Scientist: The target is a DUF1643 domain-containing protein from Blastococcus: MEAFTQLAGRHGLEDRAGTSPDGLPERYLYSPDMAHRYAFGRWWADPDLSTTDIWVLLNPATGDTEKRRRPTLDRCIARSRNAGRSGLLVVNLFAYRHTDPRTLRRAAEPVGPANDDSLRTFTAAAPRTIVAWGNGGSLHGRSREVAPLLDSPLCLGTTGRGEPLHPLYVPGDAVLVPWAPR

The starting nanobody, numbered sequentially along its chain, is: QVQLQESGGGLVQAGESLRLSCAASGGLDDIDVMGWFRQAPGKEREFVASIELEDGETYAMDFVKGRFTISRDNSKNTLYLQMNSLKPEDTAVYYCAAGGLFFDGDYDEGYRYWGQGTQVTVSS

How does it sit?

Colleague: The binder's Asp30 and Asp32 in CDR1 form salt bridges with the target's Arg102 and Arg105, and its Glu52 and Glu57 in CDR2 pair with target Arg161. CDR3 rests against target Leu58, Asn59, Pro71, Pro101, Leu168 and Tyr169. All structures and outcomes here are computed, with no measured affinities behind them.

Scientist: Would replacing the binder's glutamate 109 with tryptophan, in CDR3, make it bind better or worse?

Colleague: Worse, by prediction. Glu109 lies against target Pro101, while the variant has no reliable pose. Added bulk or lost charge could be responsible.

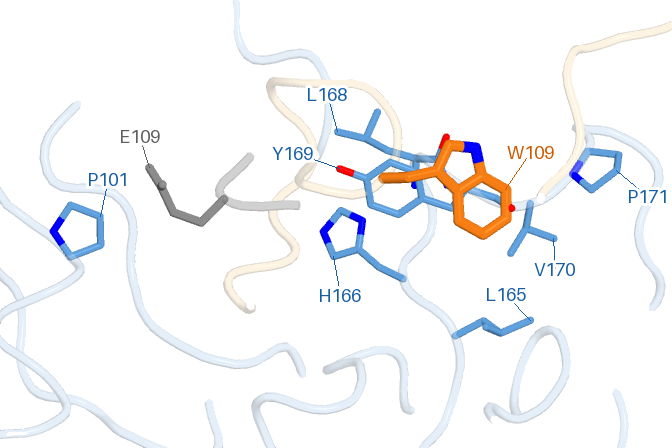
Glutamate 109 to tryptophan on the parent's pose near target Pro101 and Tyr169, with the old side chain gray, the new orange and target residues blue. Each close-up shows one of several predicted models, with close polar atoms joined by dashes; only those that persist from model to model count as bonds in the text.

Scientist: Does aspartate 30 to histidine, in CDR1, improve recognition?

Colleague: No, predicted recognition worsens. Asp30 pairs with target Arg102, and histidine lacks the negative charge for that. No dependable pose emerges.

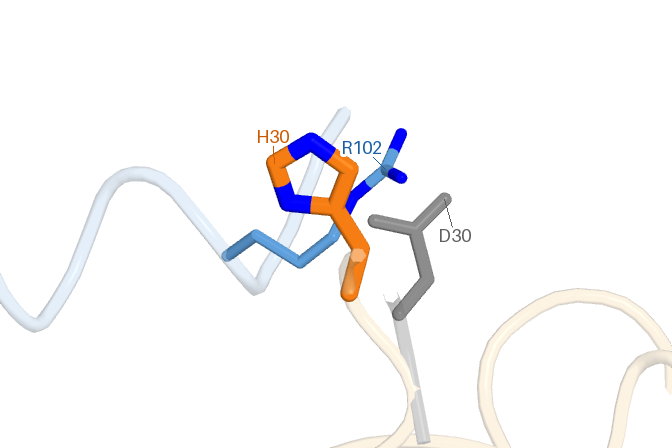
Aspartate 30 to histidine beside target Arg102.

Scientist: Would aspartate 30 to asparagine compromise the hold?

Colleague: Yes, the modelled hold weakens, and the pose is again uncertain. Asparagine keeps roughly the same shape, so both replacements suggest that charge is what matters opposite target Arg102.

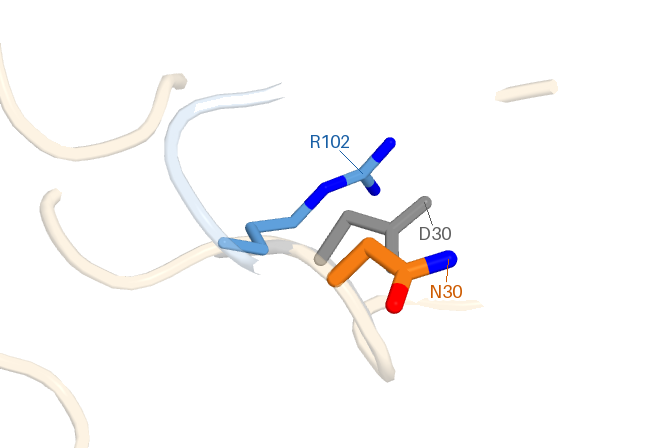
Aspartate 30 to asparagine beside target Arg102.

Scientist: Is glutamate 109 to valine better or worse than the parent?

Colleague: It is predicted to be worse, with no trustworthy pose. Since small and large hydrophobic residues both fall short, the acid probably matters, although its contact with target Pro101 doesn't show why.

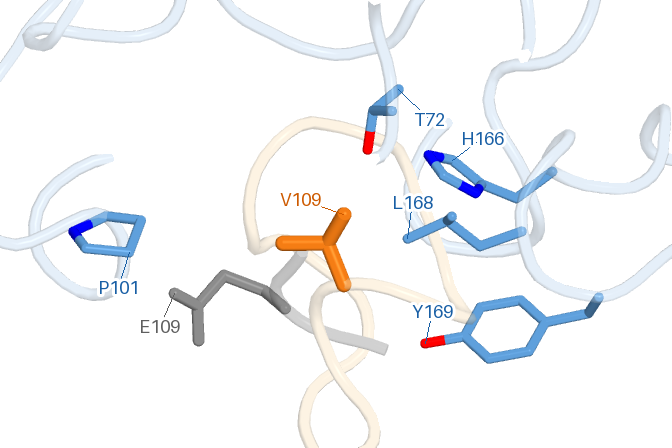
Valine replacing glutamate 109 on the parent's pose near target Pro101 and His166.

Scientist: Does glutamate 57 to arginine, in CDR2, improve recognition?

Colleague: No, computed recognition declines. Glu57 forms a salt bridge with target Arg161, so reversing the charge plausibly turns attraction into repulsion. The variant cannot be placed with confidence.

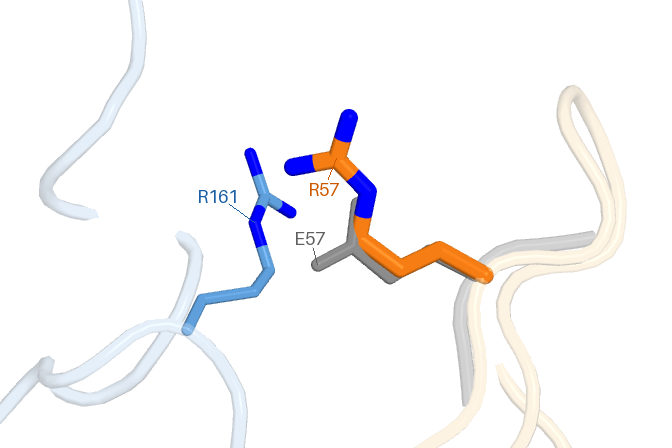
Glutamate 57 to arginine on the parent's pose beside target Arg161.

Scientist: Would aspartate 106 to proline, in CDR3, compromise the hold?

Colleague: Unlikely; the predicted hold stays about the same. The pose shifts, and proline meets target Leu168 where aspartate met Pro71. Binder Tyr59 gains a hydrogen bond to target Asn135, while binder Phe103 leaves target Asn59, so the changes may cancel. The starting design remains the parent.

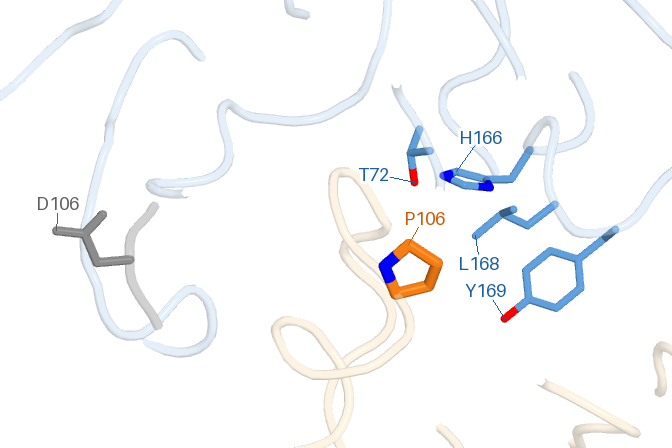
Aspartate 106 to proline near target Leu168 and Tyr169, with the old binder laid onto the new pose.

Scientist: Would aspartate 104 to glycine, also in CDR3, bind better or worse?

Colleague: Better in the prediction, so it becomes the parent. Aspartate only grazes target Ala61, whereas glycine's backbone hydrogen-bonds to target Asn59. Removing the side chain probably lets the loop approach more closely. The pose shifts, moving binder Phe103 from target Asn59 to Tyr169.

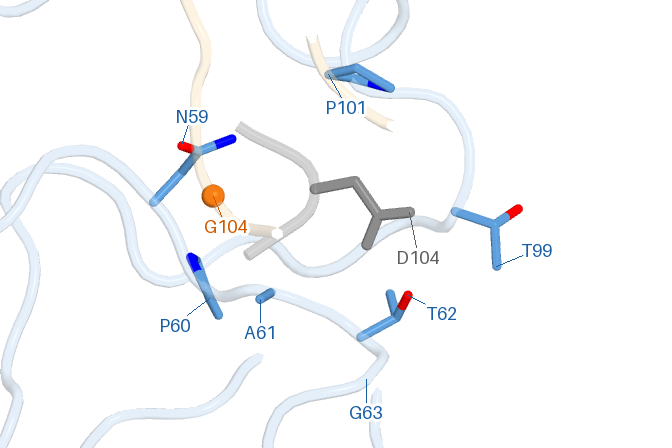
Aspartate 104 to glycine near target Asn59 and Ala61.

Scientist: Does glycine 100 to serine, early in CDR3, improve recognition?

Colleague: Yes, predicted recognition improves, and serine is carried forward alongside Gly104. Gly100 has no consistent contact, and serine merely brushes target Pro101. However, the backbone of binder Gly105 gains a hydrogen bond to target Thr72, so this small side chain may help by steadying the loop.

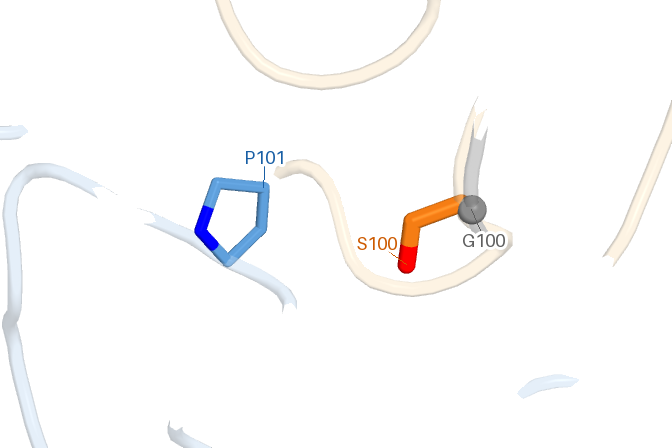
Glycine 100 to serine beside target Pro101.

Scientist: Would phenylalanine 103 to tyrosine, in CDR3, compromise the hold?

Colleague: Yes, a weaker hold is expected. Phenylalanine lies against target His166 and Tyr169, but tyrosine keeps only His166, and binder Asp108 loses its salt bridge with target Arg68. The added hydroxyl may fit poorly here.

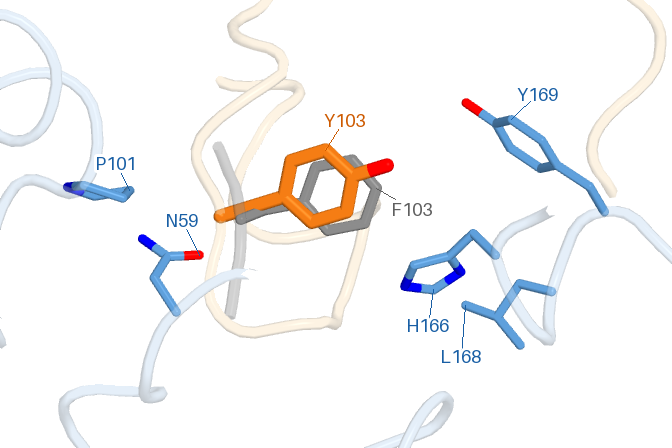
Phenylalanine 103 to tyrosine near target His166 and Tyr169.

Scientist: Would tyrosine 107 to glycine, in CDR3, bind better or worse?

Colleague: Worse, as modelled. Tyrosine rests on target Leu168, while glycine only skims Ala61 and the stretch from Arg69 to Leu73. New polar contacts appear, but hydrogen bonds to target Asn135 and Thr72 disappear. A side chain against Leu168 may help locate the loop.

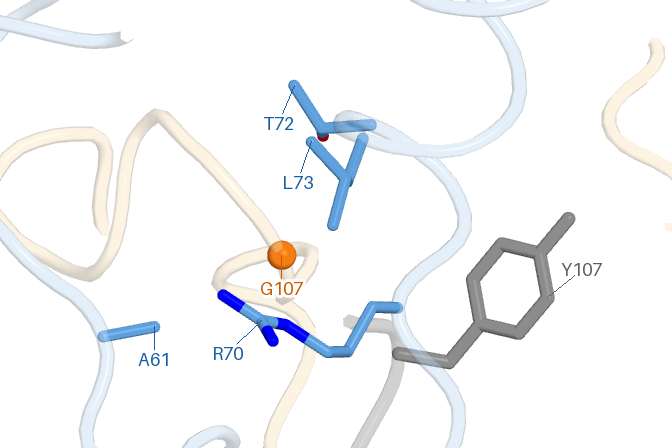
Tyrosine 107 to glycine near target Ala61, Arg70 and Thr72, with the old binder laid onto the new pose.

Scientist: Does tyrosine 107 to valine improve recognition?

Colleague: Yes, predicted recognition improves greatly, making this the parent. Valine keeps target Leu168 and adds Tyr169. In the binder's framework, Met61 moves from target Tyr169 to Leu168, and Asp62 gains a salt bridge with target Arg75. A compact, branched side chain seems to suit this hydrophobic patch better than a large ring or none at all.

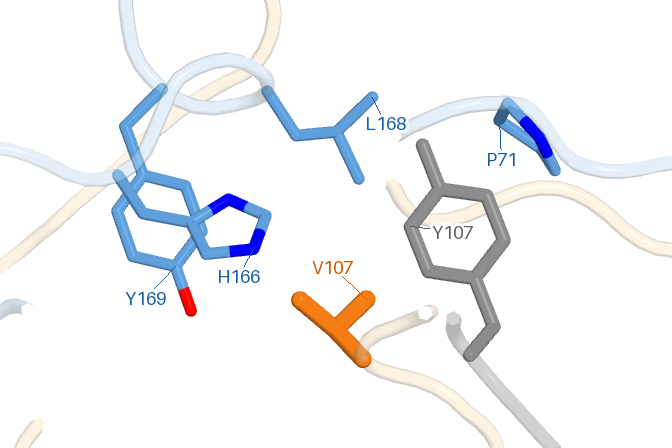
Tyrosine 107 to valine near target Leu168 and Tyr169.

Scientist: Would glycine 105 to tyrosine, in CDR3, compromise the hold?

Colleague: Yes, severely, according to the prediction. Tyrosine keeps glycine's backbone bond to target Thr72, adds hydrogen bonds to Arg37 and His166, and reaches Leu57, Ala61 and Val90. Binder Glu44 loses target Arg69, but the contacts don't explain so large a decline. The ring may strain the loop.

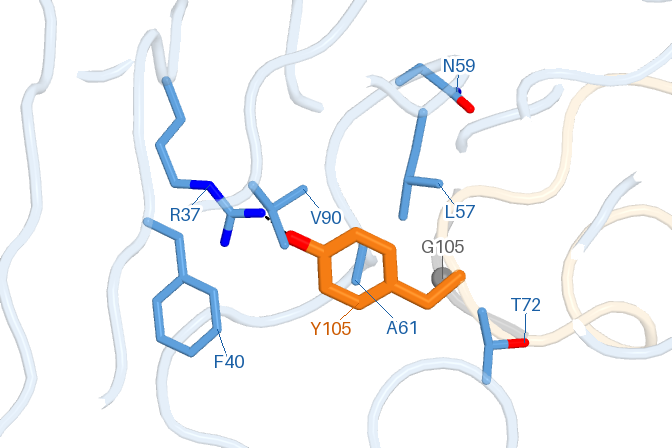
Glycine 105 to tyrosine among target Arg37, Leu57, Thr72 and Val90.

Scientist: Would aspartate 55 to arginine, in CDR2, bind better or worse?

Colleague: Far worse, by prediction. A salt bridge with target Arg161 gives way to contact with Leu165. The pose shifts, and despite new contacts with target Tyr169 and Thr159, CDR1 loses its salt bridges to target Arg105 and Arg106. As at binder position 57, positive charge seems unwelcome near Arg161.

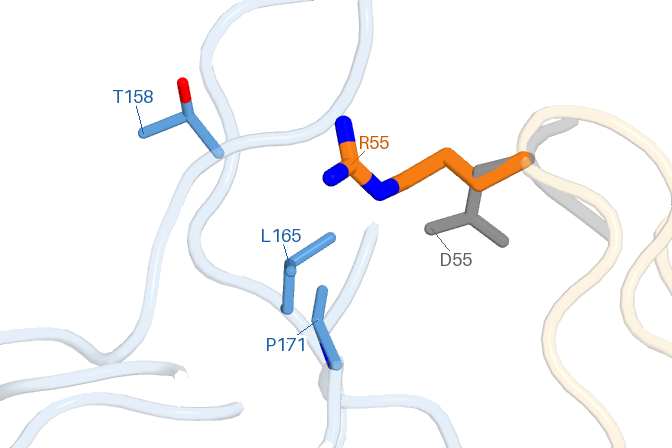
Aspartate 55 to arginine near target Leu165, with the old binder laid onto the new pose.

Scientist: Does serine 100 to arginine improve recognition?

Colleague: No, computed recognition falls sharply. In this parent, serine sits against target Arg102. Arginine brings a positive charge close to target Arg105, probably causing repulsion, and binder Phe103 loses target His166.

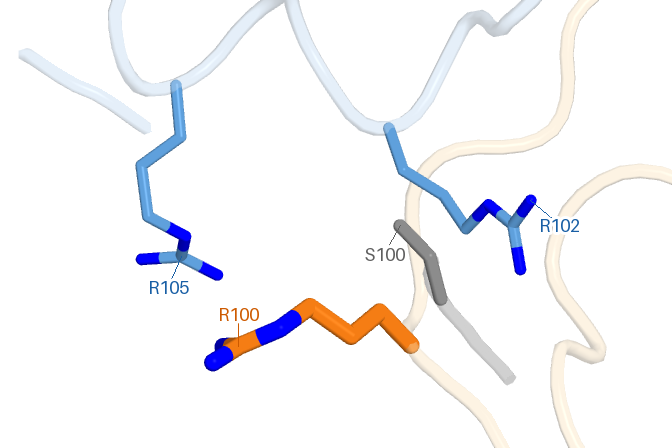
Serine 100 to arginine near target Arg102 and Arg105.

Scientist: Would returning glycine 104 to aspartate compromise the hold?

Colleague: Yes, the predicted hold is much weaker. The backbone bond to target Asn59 disappears, leaving only glancing contact with Asn59 and Ala61. Binder Glu54 also loses target Arg161, and binder Met61 loses target Leu168. This supports the idea that the loop needs glycine's small size or flexibility here.

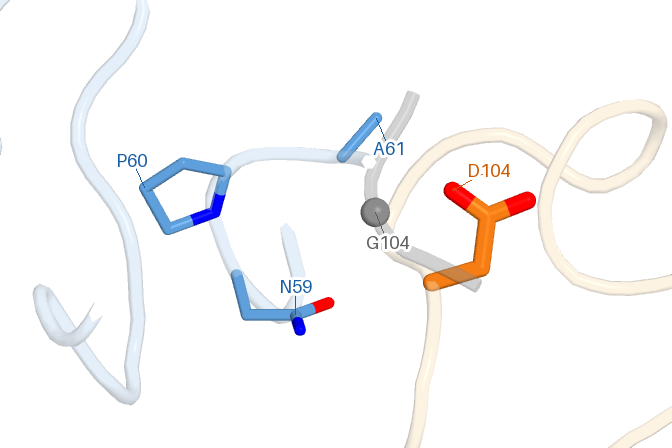
Glycine 104 to aspartate near target Asn59 and Ala61.

Scientist: Would phenylalanine 103 to methionine bind better or worse?

Colleague: Worse in the model. Phenylalanine presses on target His166, whereas methionine only brushes Asn59 and Tyr169. Binder Glu109 gains a bond to the backbone of target Thr62, but binder Asp106 loses target Pro71. Together with the tyrosine variant, this suggests a preference for a plain aromatic ring.

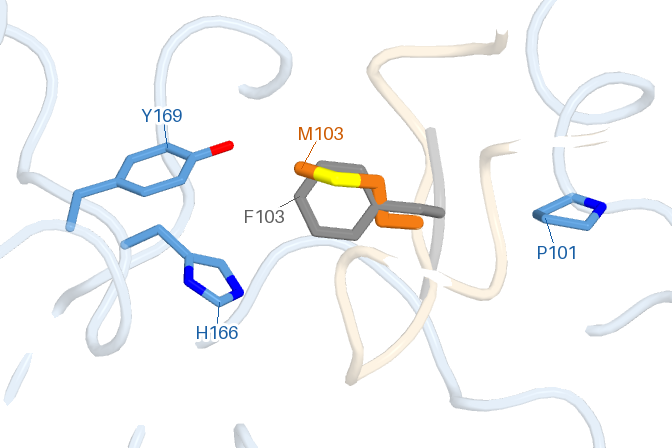
Phenylalanine 103 to methionine near target His166 and Tyr169.

Scientist: Which design is best overall?

Colleague: The one carrying aspartate 104 to glycine, glycine 100 to serine and tyrosine 107 to valine. It has a confidently modelled interface and is predicted to bind far better than the start.

Its sequence is: QVQLQESGGGLVQAGESLRLSCAASGGLDDIDVMGWFRQAPGKEREFVASIELEDGETYAMDFVKGRFTISRDNSKNTLYLQMNSLKPEDTAVYYCAAGSLFFGGDVDEGYRYWGQGTQVTVSS

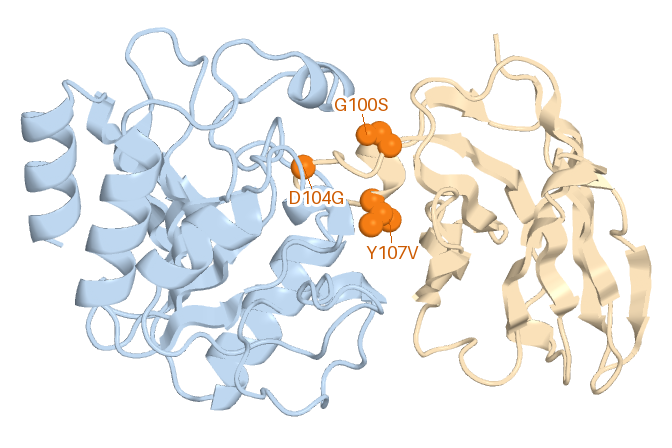
The final complex, with the target pale blue, the binder pale orange and side chains differing from the start as orange spheres.

Scientist: What does this target want from a binder?

Colleague: The predictions favor acids facing its arginines. In the final model, binder Asp30 and Asp32 pair with target Arg106 and Arg105, and binder Glu52, Glu54 and Asp55 surround target Arg161, with binder Glu57 nearby. Binder Asp106, Asp108 and Glu109 engage target Arg68 and Arg70, although proline is tolerated at 106 in the starting design.

In CDR3 they favor small, polar serine at 100, phenylalanine at 103 against target His166, and glycines at 104 and 105, whose backbones bond to target Asn59 and Thr72. Compact Val107 joins binder Phe47, Tyr59 and Met61 around target Leu168 and Tyr169. Binder Phe102 also makes broad contact, including target Leu58 and Leu139, but no variant tests it.

The predictions argue against arginine at binder positions 55, 57 and 100, removing the acids at 30 and 109, enlarging the glycines at 104 and 105, and leaving 107 without a side chain.